The target is a sterol carrier protein from Bacillales. The site is a face of beta strands with adjoining loops and a helix edge, where exposed lysines lie among acidic and hydrophobic residues.

Target sequence: MTVKETIMTVVDKMNKDPEGIQGMNTVYQFDIYGVGNHQLHLKNDSAEYLEEEASEANCIIQMSEENFVKLLEGNLNPTTAFMTGKLKVKGDLSLAIKLQNLLDRYR

Starting antibody Fv: VH: QVQLVQSGAEVKKPGASVKVSCKASGYTSKISDVNWVRQAPGQGLEWMGEIQWNNGIAYYDEKFQGRVTMTRDTSISTAYMELSRLRSDDTAVYYCARETYKSTYTFAYWGQGTTVTVSS VL: DIQMTQSPSFLSASVGDRVTITCRASQSFDNRRAWYQQKPEKAPKRLIYKLSKLSSGVPSRFSGSGSGTEFTLTISSLQPEDFATYYCQQRGLETATFGQGTKLEIK

Predicted starting complex, target first:
Amino acid sequence: MTVKETIMTVVDKMNKDPEGIQGMNTVYQFDIYGVGNHQLHLKNDSAEYLEEEASEANCIIQMSEENFVKLLEGNLNPTTAFMTGKLKVKGDLSLAIKLQNLLDRYR
Amino acid sequence: QVQLVQSGAEVKKPGASVKVSCKASGYTSKISDVNWVRQAPGQGLEWMGEIQWNNGIAYYDEKFQGRVTMTRDTSISTAYMELSRLRSDDTAVYYCARETYKSTYTFAYWGQGTTVTVSS
Amino acid sequence: DIQMTQSPSFLSASVGDRVTITCRASQSFDNRRAWYQQKPEKAPKRLIYKLSKLSSGVPSRFSGSGSGTEFTLTISSLQPEDFATYYCQQRGLETATFGQGTKLEIK
């Protein structure tokens, strides 16, 4: 699966059942080596995935394409990836923790 | 608005170790990971490695694996780079450089440099 | 590893000239490319980040562009203070690579 195909599965579920993202005003950025820098905008009780850097991000997640797909599929432990440097976080660390919970909910 | 101040110049003999410090001051909430870059006399910039500010995990360039250790103390906003088993070709200016959350991957702030001279 | 070739190694030019410095890499880039200026006995100073964004306080005569494996720094009208050594940079997840440098000298 491509990065886009995998993330759009999650985004579609968020938009079909937005309870888990209600009240958020957050821009996540995913810096995915081999693919590019993409953004997930969680605003107005909806989710939008952009294949560009459209605005300043509150939280940046940096990892390889392979590991990003595994993370989205639930096949990568995000805590272990963070501690081993396979996943880097820039910006608000509490938002990275929240993203983990969102993925658990919407995977 | 951020200043990085490094420890002073060092003169070492071959086989010794050196530990360089890099203390951040000013508006430090926006700065993130610490990178170490060296420059031998008359030469270009050479990246040595980085330490992730959040978790303390370091990545080293292959050339320095086994000889370099990078650490940080978040309570005093200070990073350290230690290079062991020094050789004459380790004579260089050693810089710390820091990223920001707004401009990750690139080095927005640079320390003044620390000259390390290795001679017998 | 990403290999980088910066050209030219030396550039002799006059005040008012337009100059271009080029970096080529062995692999595709994200938009996390940067340019640094270094004067003798000084630390480098970042000029350009995210391929084309000017750092604070950098004059608009500096610009960055590029696509694929090639990116450039352009100085549209050289000033006396622009005579320095210039370095490009690209960064992967676990590595950073500088070009070998371009010394820009007054003709």

Binder residues carry H: or L: for the heavy or light chain, and target residues have no prefix. Numbering is sequential along each chain. All structures, and all verdicts on whether binding rises, falls or holds, are computed rather than measured. Each design modifies the incumbent, the best design so far.

## Design 1: H:S32G

H:S32 in CDR-H1 only grazes K90. Does H:S32G weaken binding?

Prediction: No, binding looks unaffected. Glycine makes no lasting contact, suggesting that the serine contributes little. The starting design remains the incumbent.

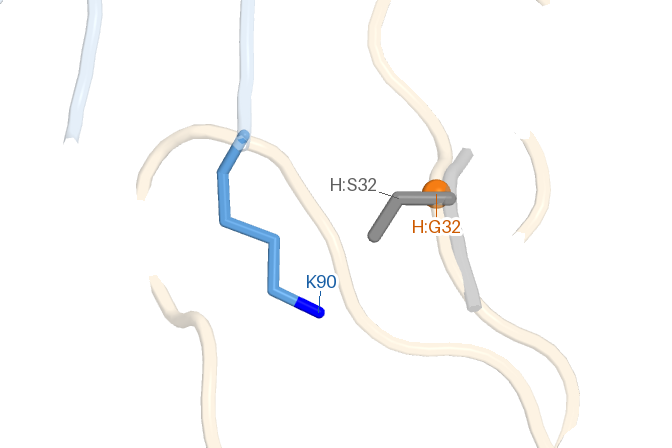
H:S32G beside K90, with the old side chain gray, the new residue orange and the target blue. Throughout, dashed lines are the polar contacts of just the one model drawn; the text counts only contacts that most of the models share.

## Design 2: H:I57F

H:I57 in CDR-H2 rests against M83. Is it correct to say that H:I57F outperforms the incumbent?

Prediction: Correct; it is expected to bind better and is carried forward. The phenylalanine lies against T84 and G85 instead. A flat ring may suit the backbone that glycine leaves exposed.

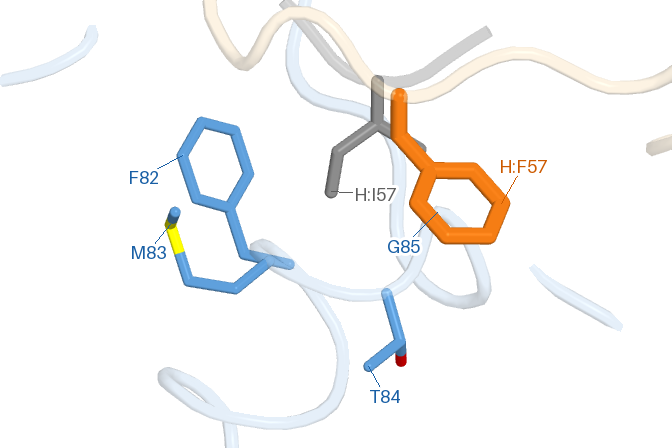
H:I57F with F82, M83, T84 and G85.

## Design 3: L:E94F

L:E94 in CDR-L3 has no stable target contact. In which direction does L:E94F shift affinity?

Prediction: Upward; computed affinity rises, and this becomes the incumbent. The ring meets K86 and K88, plausibly using their hydrocarbon stems. H:Y105 also gains a hydrogen bond to Q62, while losses include the salt bridge from H:E99 to K90.

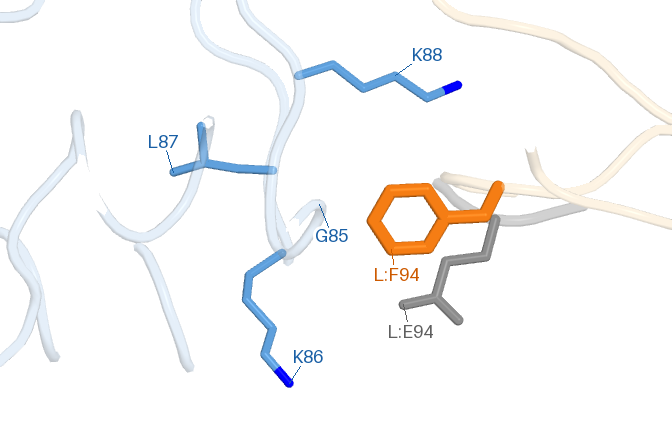
L:E94F with G85, K86, L87 and K88.

## Design 4: H:Y105N

H:Y105 in CDR-H3 lies against D31 and Q62 and hydrogen-bonds to both. Is H:Y105N likely to gain or lose affinity?

Prediction: Likely neither; modelled affinity holds, and the incumbent stays. Asparagine bonds to Y33 and Q62, and the H:E99 salt bridge returns, perhaps offsetting the lost ring.

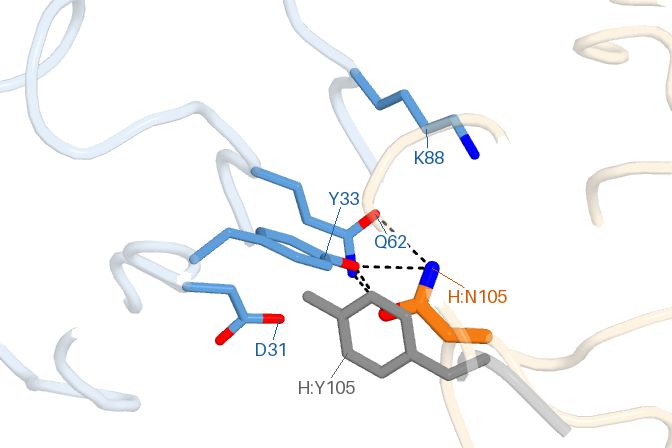
H:Y105N with D31, Y33, Q62 and K88.

## Design 5: H:N55S/H:K102F/L:K50Y

H:N55 in CDR-H2 touches F82 and hydrogen-bonds to its backbone. H:K102 in CDR-H3 contacts E56, and L:K50 in CDR-L2 forms a salt bridge with E53. If the incumbent acquires H:N55S/H:K102F/L:K50Y, which way does binding move?

Prediction: Downward in the model, so the set is dropped. Serine still touches F82 but loses the backbone bond. Phenylalanine meets E53, and tyrosine hydrogen-bonds to N37 and E53. Removing lysines near acidic residues may cost attraction, though no substitution is isolated.

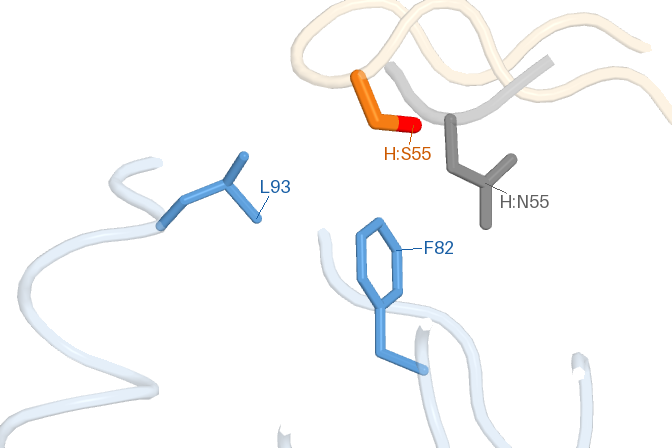
H:N55S with the target's F82 and L93.

## Design 6: L:F94Y

L:F94 sits against K86 and K88. Is L:F94Y likely to harm binding?

Prediction: No, it is expected to be neutral, and phenylalanine stays. Tyrosine keeps that packing and adds a hydrogen bond to the K86 backbone. The shared ring therefore seems to matter more than the hydroxyl.

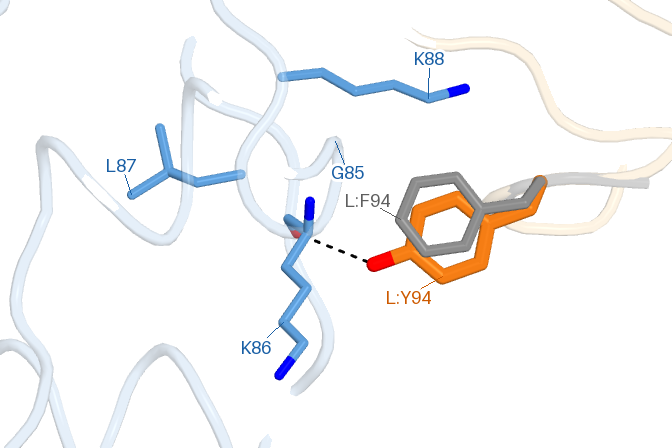
L:F94Y with G85, K86, L87 and K88.

## Design 7: H:I31V/H:Y101W/L:F29D

H:I31 in CDR-H1 has no persistent contact, H:Y101 in CDR-H3 covers K90 and G91, and L:F29 in CDR-L1 brushes Y33. Does H:I31V/H:Y101W/L:F29D weaken binding?

Prediction: No, it strengthens predicted binding, and all three substitutions enter the incumbent. Valine remains out of contact, tryptophan extends the packing to I60, and aspartate meets G34 and hydrogen-bonds to its backbone. The broader ring or the new bond could explain the gain, but their effects cannot be separated.

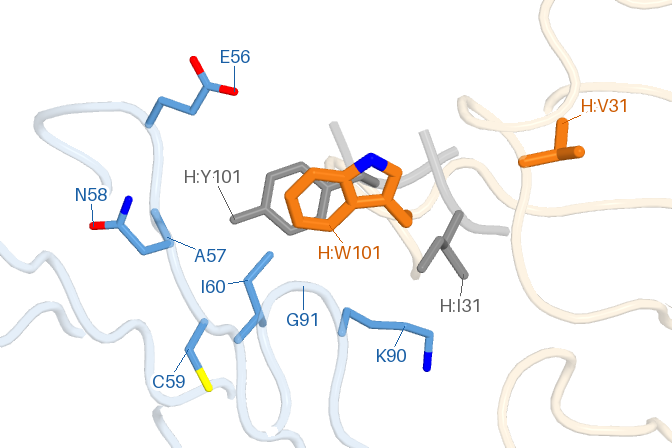
H:Y101W and H:I31V with target residues including I60, K90 and G91.

## Design 8: H:Q52D/L:L93V/L:F94Q

H:Q52 in CDR-H2 leans on K88. In CDR-L3, L:L93 nestles among Y33, Q62, M63 and K88, its backbone hydrogen-bonding to K88, while L:F94 covers G85, K86 and K88. Is it correct that H:Q52D/L:L93V/L:F94Q outperforms the incumbent?

Prediction: Incorrect; it is predicted to bind far worse and is discarded. Aspartate hardly reaches K88, valine retains only Y33, and glutamine skims G85. The combined loss of packing around K88 is the likely cause.

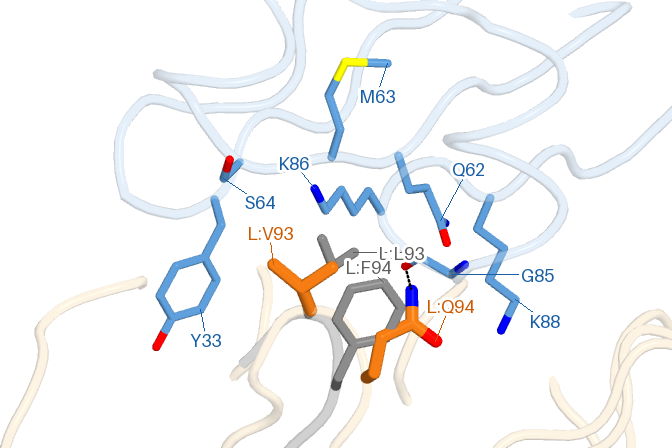
L:L93V and L:F94Q with Y33, Q62, M63, G85, K86 and K88.

## Design 9: H:Y105N

In the present incumbent, H:Y105 rests on D31 and hydrogen-bonds to Q29, D31 and N37. In which direction does H:Y105N shift affinity here?

Prediction: Neither direction; computed affinity is about the same, and tyrosine stays. Asparagine trades those contacts for a bond to Y33. Such polar contacts may bring little net benefit because water competes for them.

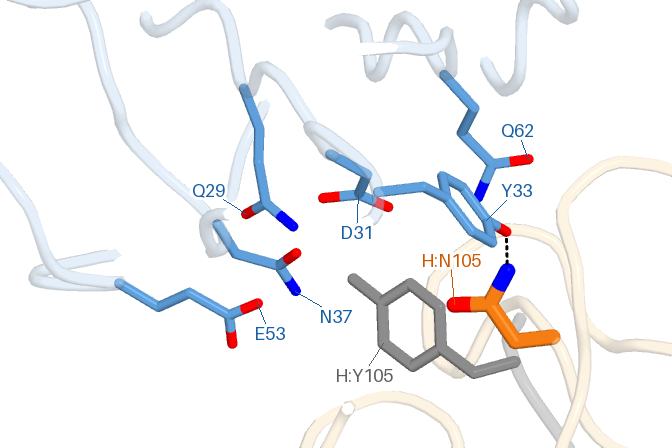
H:Y105N with Q29, D31, Y33 and N37.

## Design 10: H:E50F

H:E50 in CDR-H2 forms a salt bridge with K88. Is H:E50F likely to gain or lose affinity?

Prediction: It is expected to lose affinity, so glutamate stays. The ring touches K88 but cannot balance its charge. The binder also shifts, gaining CDR-H1 contacts with E56 while H:Q52 leaves K88 and H:N54 leaves F82 and V89. The salt bridge probably helps seat CDR-H2.

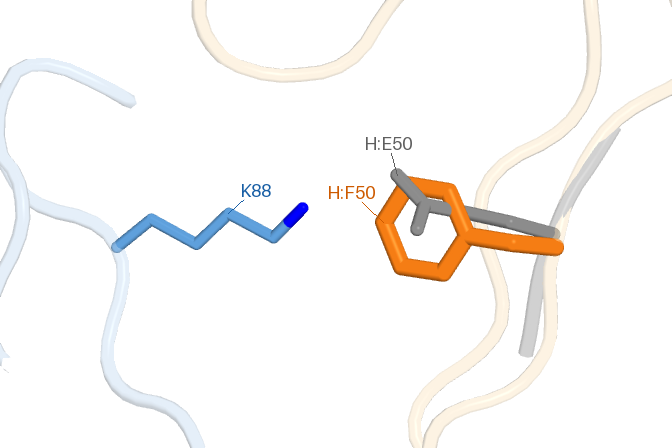
H:E50F beside K88, with the old binder overlaid on the new pose.

## Design 11: H:F57E/H:K102Y/L:R32N

H:F57 covers T84 and G85, and H:K102 now forms a salt bridge with E56. L:R32 in CDR-L1 lies against Y33 and hydrogen-bonds to N37. If the incumbent takes on H:F57E/H:K102Y/L:R32N, where does binding move?

Prediction: Steeply downward in the model, and the incumbent stands. Glutamate still contacts T84 and G85, but tyrosine finds no steady partner and asparagine only grazes Y33. Replacing a ring with a charge, breaking the salt bridge and losing the arginine's reach may all contribute.

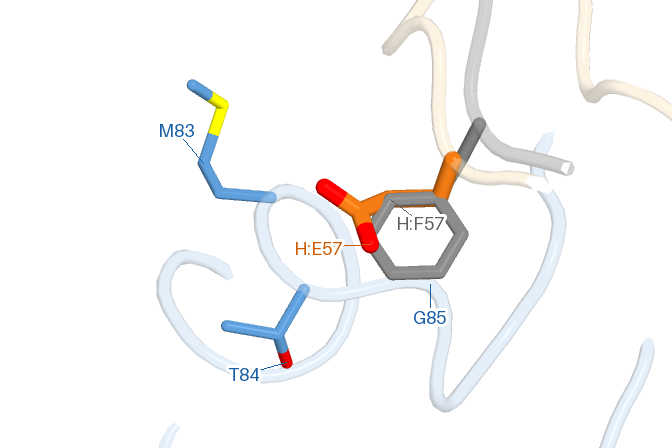
H:F57E with M83, T84 and G85.

## Design 12: H:W101L/H:T104N/L:L93K

In CDR-H3, H:W101 covers I60, K90 and G91, while H:T104 touches K90 and hydrogen-bonds to Q62. L:L93 sits among Y33, Q62, M63 and K88. Is H:W101L/H:T104N/L:L93K likely to be harmful?

Prediction: Yes, predicted binding falls greatly, and the set is rejected. The new leucine keeps the tryptophan's partners, and asparagine bonds to D31 instead of Q62. The lysine retains only Y33. A positive charge may fit poorly near K88, although the other substitutions could share the blame.

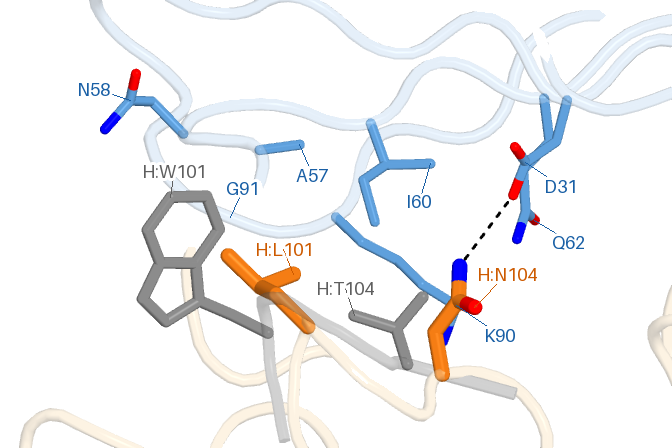
H:W101L and H:T104N with D31, I60, Q62, K90 and G91, the old binder overlaid on the new pose.

## Design 13: H:W101I

H:W101 spans I60, K90 and G91. Does H:W101I weaken binding?

Prediction: No, modelled binding looks unaffected, and tryptophan stays. Isoleucine touches only G91, so the ring's wider coverage appears dispensable. This cautions against crediting tryptophan alone for design 7.

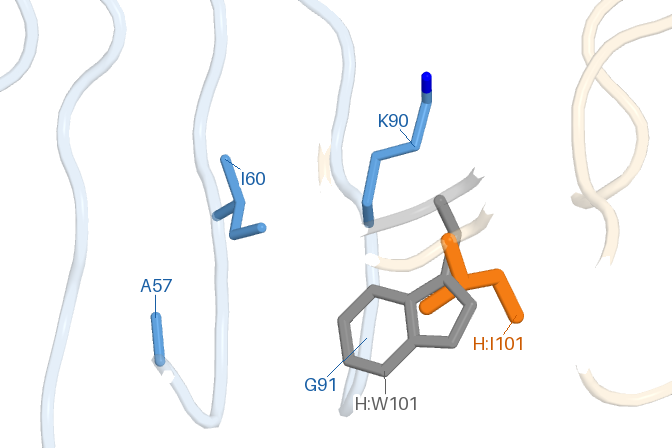
H:W101I with A57, I60, K90 and G91.

## Design 14: H:W101V/L:R91M/L:L93W

H:W101 contacts I60, K90 and G91. In CDR-L3, L:R91 puts a like charge near K88, and L:L93 engages Y33, Q62, M63 and K88. Is it correct that H:W101V/L:R91M/L:L93W outperforms the incumbent?

Prediction: Incorrect; computed binding is far weaker, and nothing is kept. Valine merely brushes A57, and methionine has no stable contact. The new tryptophan meets Y33, Q62 and M63 but loses K88, and the binder shifts. Its bulk may unseat CDR-L3, outweighing any relief of charge repulsion, but this is not tested alone.

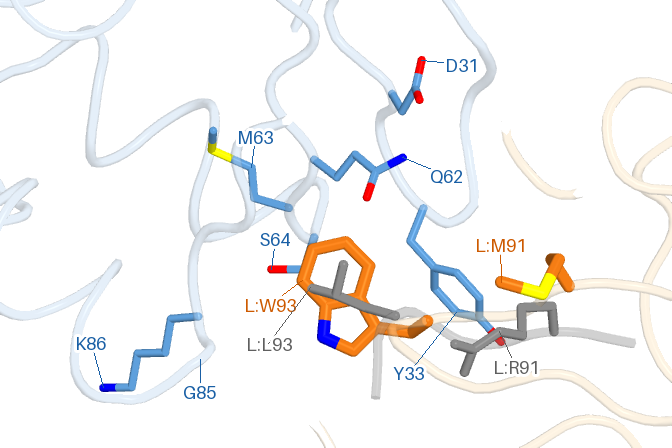
L:L93W and L:R91M with target residues including Y33, Q62 and M63.

## Design 15: L:G92H

L:G92 in CDR-L3 lightly touches Y33. In which direction does L:G92H shift affinity?

Prediction: Downward; predicted affinity drops sharply, so glycine stays. Histidine presses against Y33, but neighboring L:L93 loses its Q62 contact and its backbone bond to K88. Glycine probably permits a loop shape or close approach that histidine disrupts.

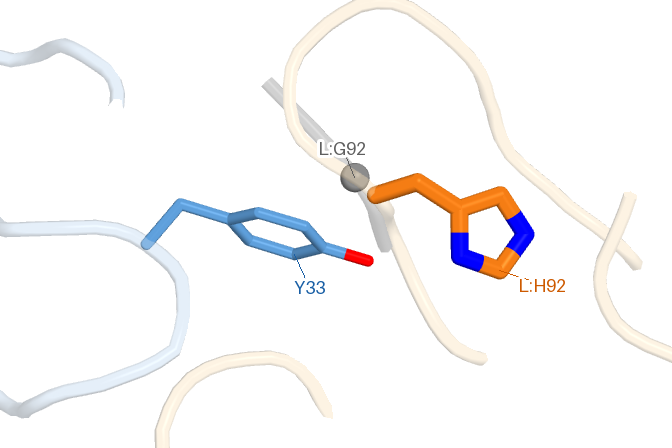
L:G92H beside Y33.

## What the target favors

The best is design 7, which carries H:I31V/H:I57F/H:Y101W/L:F29D/L:E94F. It is predicted to bind far better than the start, with a confidently modelled interface.

Final sequence: VH: QVQLVQSGAEVKKPGASVKVSCKASGYTSKVSDVNWVRQAPGQGLEWMGEIQWNNGFAYYDEKFQGRVTMTRDTSISTAYMELSRLRSDDTAVYYCARETWKSTYTFAYWGQGTTVTVSS VL: DIQMTQSPSFLSASVGDRVTITCRASQSDDNRRAWYQQKPEKAPKRLIYKLSKLSSGVPSRFSGSGSGTEFTLTISSLQPEDFATYYCQQRGLFTATFGQGTKLEIK

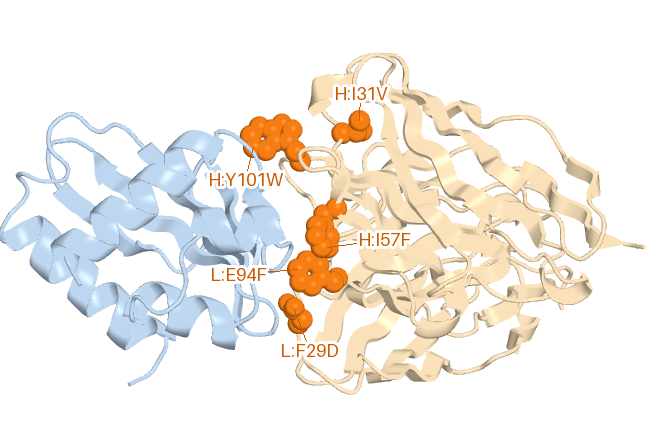
The final complex, with the target pale blue, the binder pale orange and side chains that differ from the start as orange spheres.

The predictions favor an interface built around K88 and K90, with acidic partners at H:33 and H:50, although only H:50 is tested. They favor aromatic rings over the stretch from T84 to K88: phenylalanine at H:57, and phenylalanine or tyrosine at L:94. Glycine is preferred to histidine at L:92. Leucine appears to suit L:93, though every replacement comes with other substitutions.

Grouped substitutions likewise suggest keeping lysines at H:102 and L:50 opposite E56 and E53, and arginine at L:32. There is more freedom at H:32, H:101 and H:105, where the smaller residues tried singly preserve predicted binding. The main changes to avoid are trading the H:E50 salt bridge for hydrophobic contact and disturbing the fit of CDR-L3 against K88.